# Fitting a minibinder to an acyltransferase helix

A leucine projects from the N-terminal helix of an acyltransferase from Acidithiobacillus ferrivorans, offering a hydrophobic knob in the middle of the site considered here. This enzyme is the target, and the binder is a helical minibinder of 93 residues.

Target sequence: MLYYRLVARTYYRRLFKHFGDGSLLFSPLNIAGPEHTSIGEKVHIGHGARIEAFTSWYGGQQFSPELEIRDSVDIGQNFTIGCANRVVIGQNTVISFDVFITDNDHSYEQIDVPVMQQPLIVKKTIIGENCFIASGVKILAGTVLGKQCIVGSNSVVRGEFPDYCVIVGAPARVIKRYSAQSGRWERV

Starting binder sequence: GSPLDADQALQDFKAAAKAHREKLRNGDPISDAEDDRLVEMFIKAFNLTKKYGTQAQLDDAQETFAATVAVDNPGNDEMMARFKALFKFFEAQ

Predicted starting complex, target first:
Amino acid sequence: MLYYRLVARTYYRRLFKHFGDGSLLFSPLNIAGPEHTSIGEKVHIGHGARIEAFTSWYGGQQFSPELEIRDSVDIGQNFTIGCANRVVIGQNTVISFDVFITDNDHSYEQIDVPVMQQPLIVKKTIIGENCFIASGVKILAGTVLGKQCIVGSNSVVRGEFPDYCVIVGAPARVIKRYSAQSGRWERV
Amino acid sequence: GSPLDADQALQDFKAAAKAHREKLRNGDPISDAEDDRLVEMFIKAFNLTKKYGTQAQLDDAQETFAATVAVDNPGNDEMMARFKALFKFFEAQ
């Protein structure tokens, strides 16, 4: 713990746009564009993370990324996040192992052109506060989760989901919602 | 800041690090606040000995912290190598 606390207070505080008190980043595999990334207070990110904010792409495409991981977010090992425009992970959200989050897709619209030579399609991705994202989940570009959404293991998520949903599958669908009227999480 | 401040910060840090190693060896619980305080004391000692102290005092601060990390992470040679590289970086600042 002493080693990682020292690195956090010295190196990461200088490297990131913001790196809040009490936050720890354990042995990341790659950090790109940290000057565009804000990490709040008491955030823990497990081993092997790829935390990438992109300012450019093939063919001169330019971006102004803003990646934000808010206070008290806890993230398991092998996390991957890619940001070309806007990604937010809301406060107190817990993310398990092997989760992927992005706000961009490769275009394939042009036939007979290599995909890596086509532009990125970018749509903001927002995860609300108090969510639980289980292991192996993929959060794709344009996803919006309301507060306290629960995403089941290995789900592939795209689209907008209101507050208090249980979301599972590939492609992911809502299977429960909290009803204020009944005071219960009800199947849908 | 002065050479006296650097020596005082170094001695304070060394005493706290020794107490911390003893807790680690005894299996006594260590709070986040205790860890944070020791890191703060090291940074203060490092900065003051770098600016106002001798190379021997600066080395002593680094070796004292390294010894404490080693007790916290027994047998982790990779972490100790990363630690040494980190200090070469900060000495150049």
């Amino acid at each position: 713990m002493l080693y990682y606390r020292l690195v956090a207070r010295t190196y990461y505080r200088r490297l990131f746009k913001h790196f809040g008190d009490g936050s720890l980043l354990f042995s990341p595999l790659n950090i790109a564009g940290p000057e565009h990334t804000s990490i709040g207070e008491k955030v823990h990110i497990g081993h092997g993370a790829r935390i990438e904010a992109f300012t450019s792409w093939y063919g001169g495409q330019q971006f102004s990324p803003e990646l934000e991981i808010r206070d008290s977010v806890d993230i398991g090992q092998n996390f991957t996040i890619g940001c070309a425009n806007r990604v937010v992970i809301g406060q107190n959200t817990v993310i398990s192992f092997d989760v992927f989050i992005t706000d961009n897709d490769h275009s394939y619209e042009q036939i007979d052109v290599p995909v890596m030579q086509q532009p990125l399609i970018v749509k903001k991705t927002i995860i609300g506060e108090n969510c639980f994202i289980a292991s192996g989940v993929k959060i794709l570009a344009g996803t919006v989760l309301g507060k306290q959404c629960i995403v089941g293991s290995n789900s592939v998520v795209r689209g907008e989901f209101p507050d208090y949903c249980v979301i599972v599958g590939a492609p992911a669908r809502v299977i429960k919602r909290y009803s204020a009227q009944s005071g219960r999480w009800e199947r849908v | 800041g002065s050479p006296l401040d650097a020596d005082q910060a170094l001695q304070d840090f060394k005493a706290a690090a020794k107490a911390h190693r003893e807790k680690l060896r005894n299996g006594d619980p260590i709070s986040d606040a205790e860890d944070d305080r020791l890191v703060e004391m090291f940074i203060k000692a490092f900065n003051l000995t770098k600016k106002y102290g001798t190379q021997a005092q600066l080395d002593d601060a680094q070796e004292t912290f390294a010894a404490t990390v080693a007790v916290d992470n027994p047998g982790n040679d990779e972490m100790m190598a990363r630690f040494k590289a980190l200090f070469k970086f900060f000495e150049a600042q």

That leucine is the target's Leu6. In the starting design, nonpolar side chains from binder helices 2, 3 and 4 surround it, while acidic residues on helix 2 form salt bridges with the target's Arg5 and Arg9. All structures and binding outcomes described here are computational predictions, not measurements.

Each candidate adds one mutation to the working design, meaning the best design so far, and is compared with it.

## 1. Phe90 to Met

Q: Phe90, on binder helix 4, rests against the target's Thr10 and Tyr11. What happens when methionine replaces it?

A: The candidate is a far better predicted binder and becomes the working design. Met90 keeps Thr10, leaves Tyr11 and reaches the target's Leu6. Elsewhere, binder Val69 takes over from Thr68 against target Leu2, binder Leu86 meets target Tyr3, and binder Asp72 loses its hydrogen bond to the backbone of target Met1. A flexible nonpolar chain may bend toward Leu6 more easily than a rigid ring can.

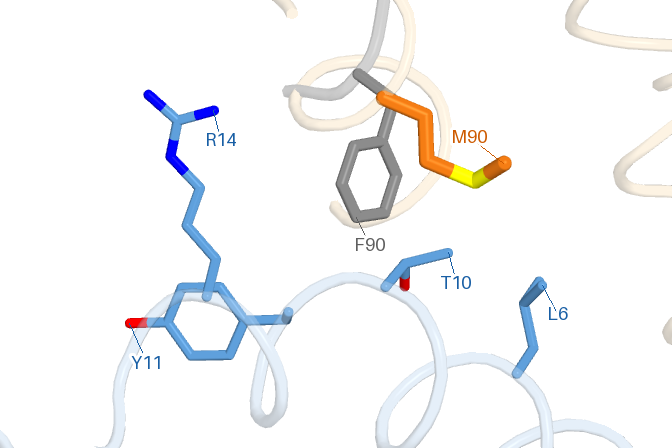
Phe90 to Met, with the old side chain in gray, the new one in orange, and target Leu6, Thr10, Tyr11 and Arg14 in blue. These views use one predicted model apiece and draw its polar contacts as dashes; the text follows the consensus of the predictions, so the two can differ.

## 2. Asp32 to Ala

Q: Asp32, on binder helix 2, lies against the target's Arg5 and forms a salt bridge with it. How does alanine compare?

A: The calculation has no clear preference, so Asp32 stays. Ala32 only grazes Arg5, and binder Phe83 gains a contact with target Leu2. The salt bridge may be dispensable because the binder's Asp35 and Asp36 pair with the same arginine.

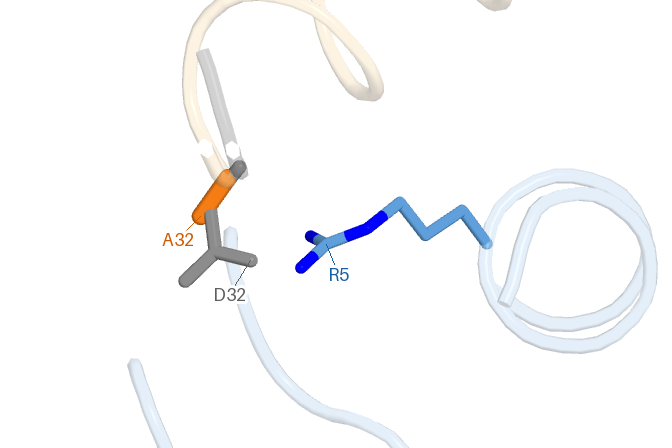
Asp32 to Ala, beside the target's Arg5.

## 3. Ile43 to Phe

Q: Ile43, also on binder helix 2, touches the target's Leu6, Arg9 and Thr10. What does phenylalanine do here?

A: It is strongly disfavored by the calculation, and Ile43 is retained. Phe43 holds only Thr10, and binder Phe83 also loses touch with Leu6. The compact, branched isoleucine probably fits between the helices in a way that a broad, flat ring cannot, although both are hydrophobic.

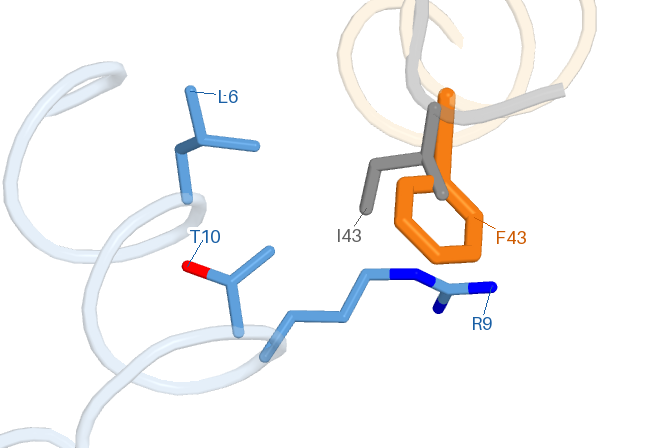
Ile43 to Phe, with the target's Leu6, Arg9 and Thr10.

## 4. Phe83 to Leu

Q: Phe83, on binder helix 4, contacts the target's Tyr3 and Leu6. How does the design fare with leucine instead?

A: This candidate is strongly favored by the calculation, and the working design now carries both Leu83 and Met90. Leu83 keeps Tyr3 but gives up Leu6. The binder's His20, Val39 and Thr68 gain contact with target Leu2, while binder Arg82 loses its hydrogen bond to target Ser27 and binder Leu86 leaves Tyr3. Since leucine itself touches less, the benefit is plausibly indirect: removing bulk may let the binder settle around Leu2.

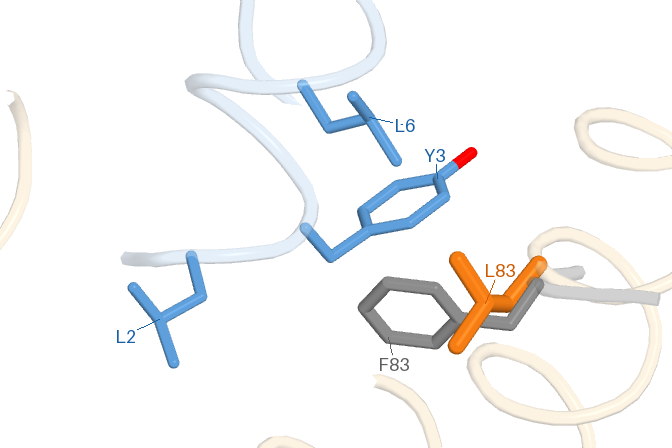
Phe83 to Leu, with the target's Leu2, Tyr3 and Leu6.

## 5. Met79 to Ile

Q: Met79, on binder helix 4, lies against the target's Tyr3 and Tyr4. What follows from putting isoleucine there?

A: Predicted binding is about the same, and Met79 remains. Ile79 touches both tyrosines too, which suggests that their rings accept nonpolar partners of more than one shape.

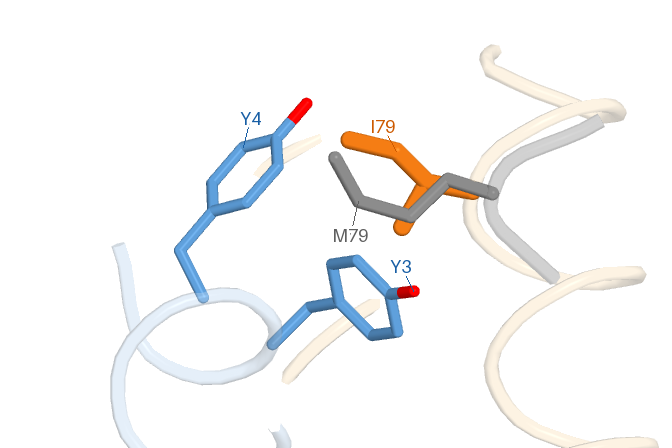
Met79 to Ile, beside the target's Tyr3 and Tyr4.

## 6. His20 to Phe

Q: His20 reaches from binder helix 1 to the target's Leu2. How does phenylalanine perform in its place?

A: It is neither favored nor disfavored by the calculation, so His20 stays. Phe20 keeps the Leu2 contact, while binder Asp32 fits less closely against target Arg5. Either ring seems able to cover Leu2, with no evident reward for the more hydrophobic one.

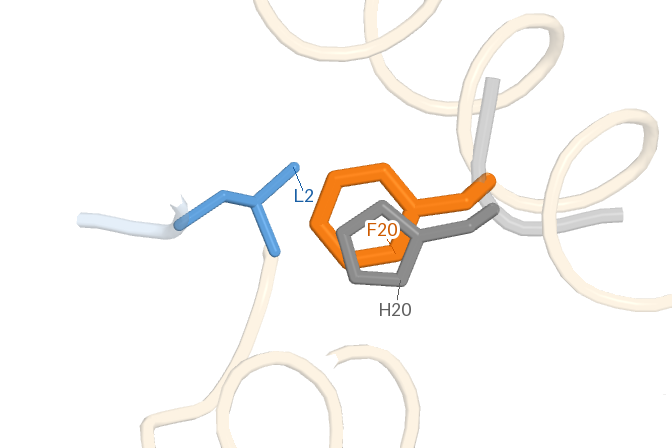
His20 to Phe, next to the target's Leu2.

## 7. Gln93 to Asp

Q: Gln93, in the loop that ends the binder, leans on the target's Arg14 and hydrogen bonds to it. What is the effect of aspartate?

A: The candidate is a comparable predicted binder and is not carried forward. Asp93 replaces both interactions with a salt bridge to Arg14. At a chain end, water and mobility may leave a charge pair worth little more than the contacts it displaces.

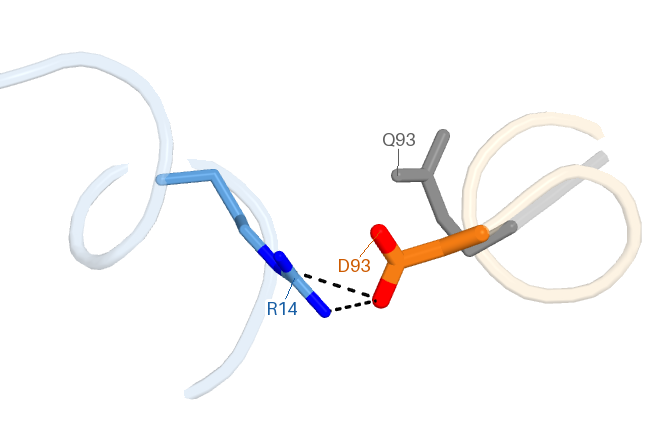
Gln93 to Asp, with the target's Arg14.

## 8. Arg82 to Val

Q: Arg82, on binder helix 4, sits against the target's Tyr3. What happens with valine at this position?

A: The result is a poorer predicted binder, so Arg82 is kept. Val82 still touches Tyr3, and the contacts alone do not explain the decline. Valine is short and branches next to the backbone, so it may cover the ring less well or suit the helix less.

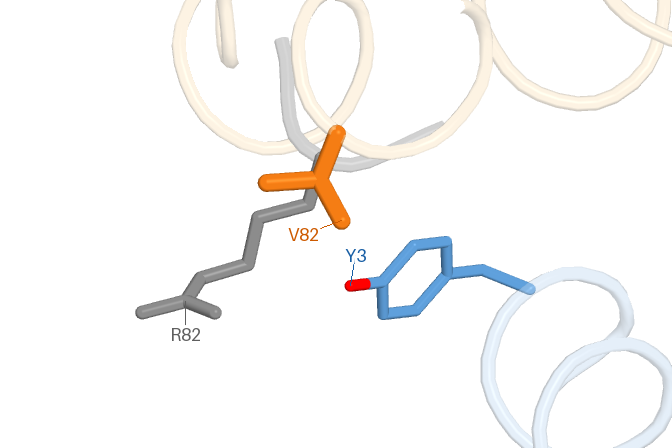
Arg82 to Val, beside the target's Tyr3.

## 9. Arg82 to Leu

Q: The binder's Arg82, still against target Tyr3, now becomes leucine. How does this candidate compare?

A: The calculation puts it about level with the working design, which keeps Arg82. Leu82 also contacts Tyr3, so the positive charge appears unnecessary. Arginine and leucine both reach farther than valine and form helices more readily, and either property could account for the pattern.

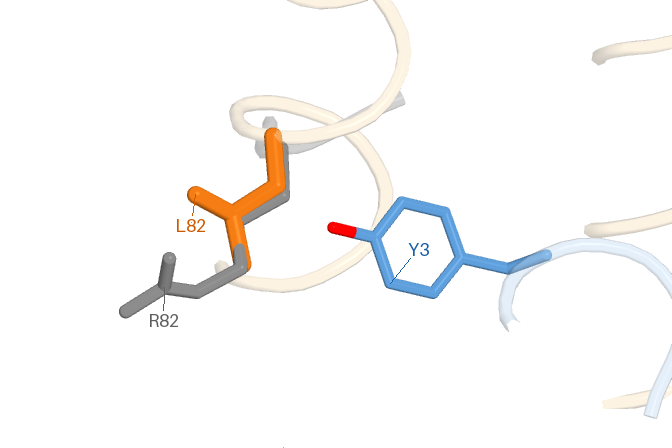
Arg82 to Leu, beside the target's Tyr3.

## 10. Gln93 to Ile

Q: The binder's terminal Gln93 offers target Arg14 both close contact and a hydrogen bond. What does isoleucine bring?

A: Predicted binding hardly changes, and Gln93 stays. Ile93 rests against Arg14 without the hydrogen bond. With polar, acidic and nonpolar residues all faring alike, this position probably contributes little that is specific.

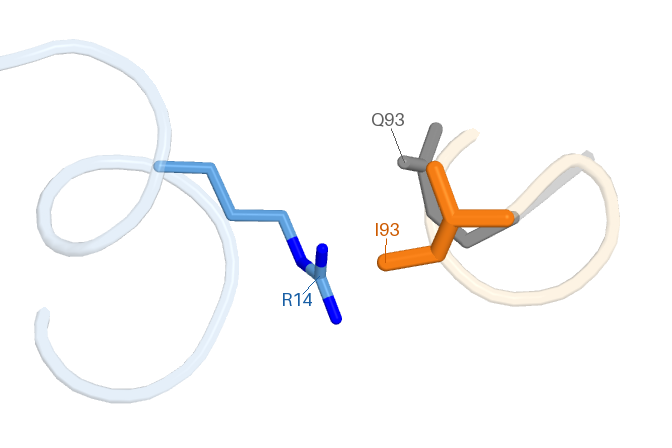
Gln93 to Ile, with the target's Arg14.

## 11. Phe89 to Met

Q: Phe89, on binder helix 4, touches the target's Tyr11 and Arg14. How does methionine fare here?

A: It is disfavored by the calculation, and Phe89 remains. Met89 keeps Tyr11 but loses Arg14, and binder His20 parts from target Leu2. The ring's broad face may be what spans the tyrosine and the arginine. The same exchange is favored next door at position 90, a reminder that a mutation's value depends on its surroundings.

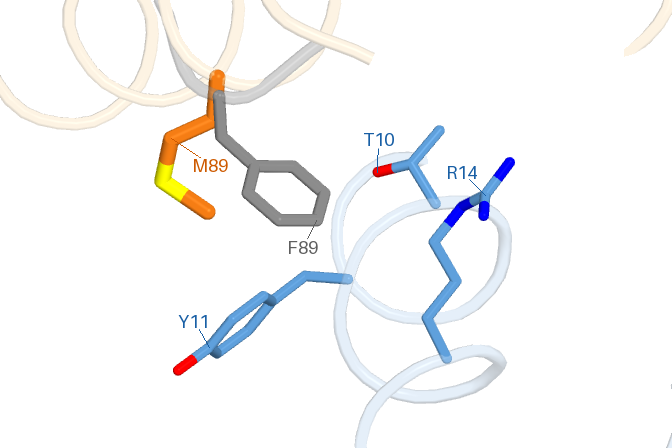
Phe89 to Met, with the target's Thr10, Tyr11 and Arg14.

## 12. Leu38 to Ile

Q: Leu38, on binder helix 2, meets the target's Leu2. What comes of exchanging it for its isomer, isoleucine?

A: The two designs are similar predicted binders, so Leu38 is retained. Ile38 maintains the contact with Leu2, although binder His20 loses its own. This spot apparently tolerates different branching when size and hydrophobicity are preserved.

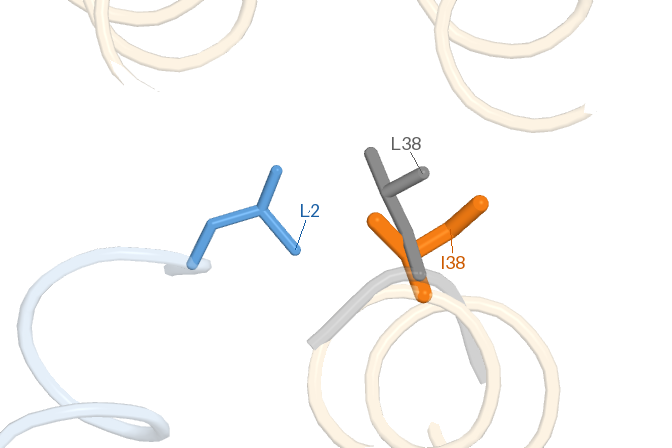
Leu38 to Ile, next to the target's Leu2.

## 13. Gln55 to Lys

Q: Gln55, on binder helix 3, has no lasting contact with the target. What happens when it becomes lysine?

A: The calculation sees little difference, and the working design is unchanged. Lys55 finds no consistent partner on the target either, so the added charge probably lies too far from the interface to matter.

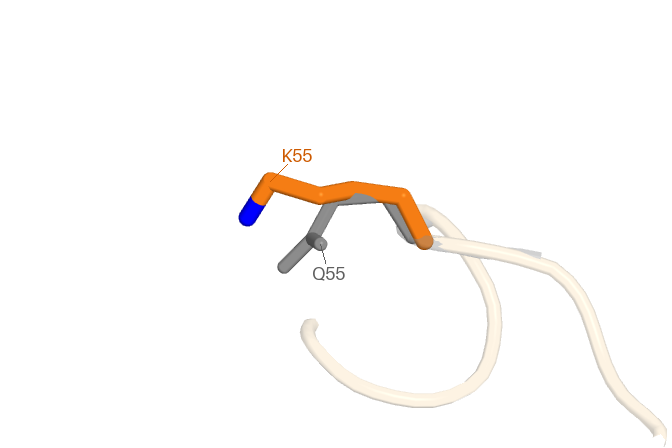
Gln55 to Lys, with no target residue near enough to be drawn.

## 14. Phe65 to Ser

Q: Phe65, on binder helix 3, lies against the target's Leu2 and Leu6. How does serine compare?

A: This candidate is a poorer predicted binder, and Phe65 stays. Ser65 merely brushes Leu6. The binder's His20 and Asp35 also lose Leu2, and its Glu40 fits less closely against target Arg9, although binder Asp72 gains a hydrogen bond to the Leu2 backbone. A small polar side chain likely leaves a gap where the ring covers both leucines.

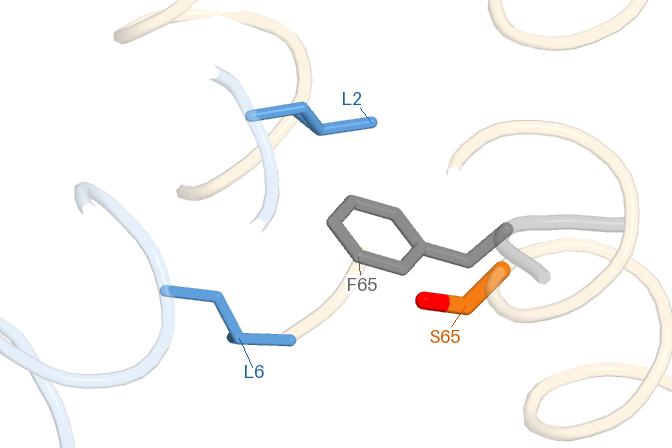
Phe65 to Ser, with the target's Leu2 and Leu6.

## 15. Met79 to Asp

Q: The binder's Met79 spans target Tyr3 and Tyr4. What is the outcome with aspartate there?

A: The mutation is disfavored by the calculation and is set aside. Asp79 makes only faint contact with the tyrosines. Binder Leu86 picks up Tyr3, but the binder's His20 and Val39 lose target Leu2. Given that isoleucine is tolerated, the position seems to need nonpolar surface, which a short, charged side chain supplies poorly.

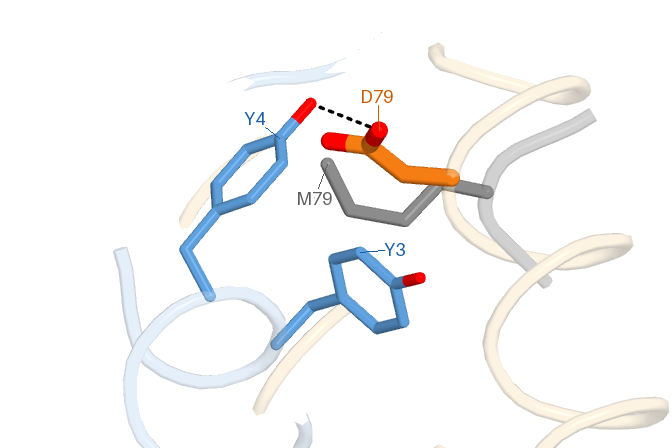
Met79 to Asp, beside the target's Tyr3 and Tyr4.

## 16. Phe89 to Arg

Q: The binder's Phe89 rests on target Tyr11 and Arg14. What does arginine do in its place?

A: It gives a poorer predicted binder, so Phe89 is kept. Like methionine, Arg89 holds Tyr11 and loses Arg14. Repulsion between the arginines may contribute, but the simpler inference covering both mutations is that the aromatic ring and its contact with Arg14 matter.

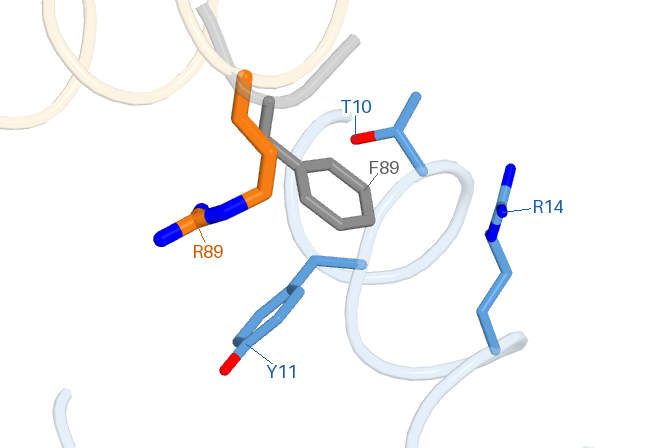
Phe89 to Arg, with the target's Thr10, Tyr11 and Arg14.

## What this target wants from a binder

The best design overall is candidate 4, which combines Phe90 to Met with Phe83 to Leu. It is a far better predicted binder than the starting design, and its interface is modelled with confidence.

Final binder sequence: GSPLDADQALQDFKAAAKAHREKLRNGDPISDAEDDRLVEMFIKAFNLTKKYGTQAQLDDAQETFAATVAVDNPGNDEMMARLKALFKFMEAQ

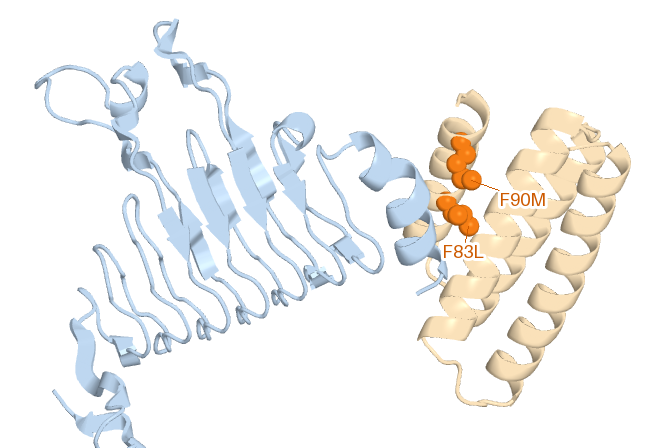
The whole final complex, with the target in pale blue, the binder in pale orange, and the mutated side chains Leu83 and Met90 as orange spheres.

The predictions favor a closely fitted hydrophobic surface around the target's Leu2, Tyr3, Leu6 and Thr10. On the binder, that means aliphatic side chains at Ile43, Leu83 and Met90, and a large nonpolar one at Phe65, with Leu38, Val39, Phe42 and Leu86 completing the modelled surface. They also favor methionine or isoleucine at binder position 79 against target Tyr3 and Tyr4, arginine or leucine at 82, and an aromatic ring at 89 across target Tyr11 and Arg14.

Acidic residues on binder helix 2 complement the target's Arg5 and Arg9, though Asp32 can become alanine at little predicted cost. Binder positions 20, 38, 55 and 93 accept the substitutions tried, without clear gain.

The predictions argue against phenylalanine at binder positions 43, 83 and 90, small polar or acidic replacements at 65 and 79, valine at 82, and removal of the ring at 89. Along this helix, they favor hydrophobic side chains whose size and shape match each position.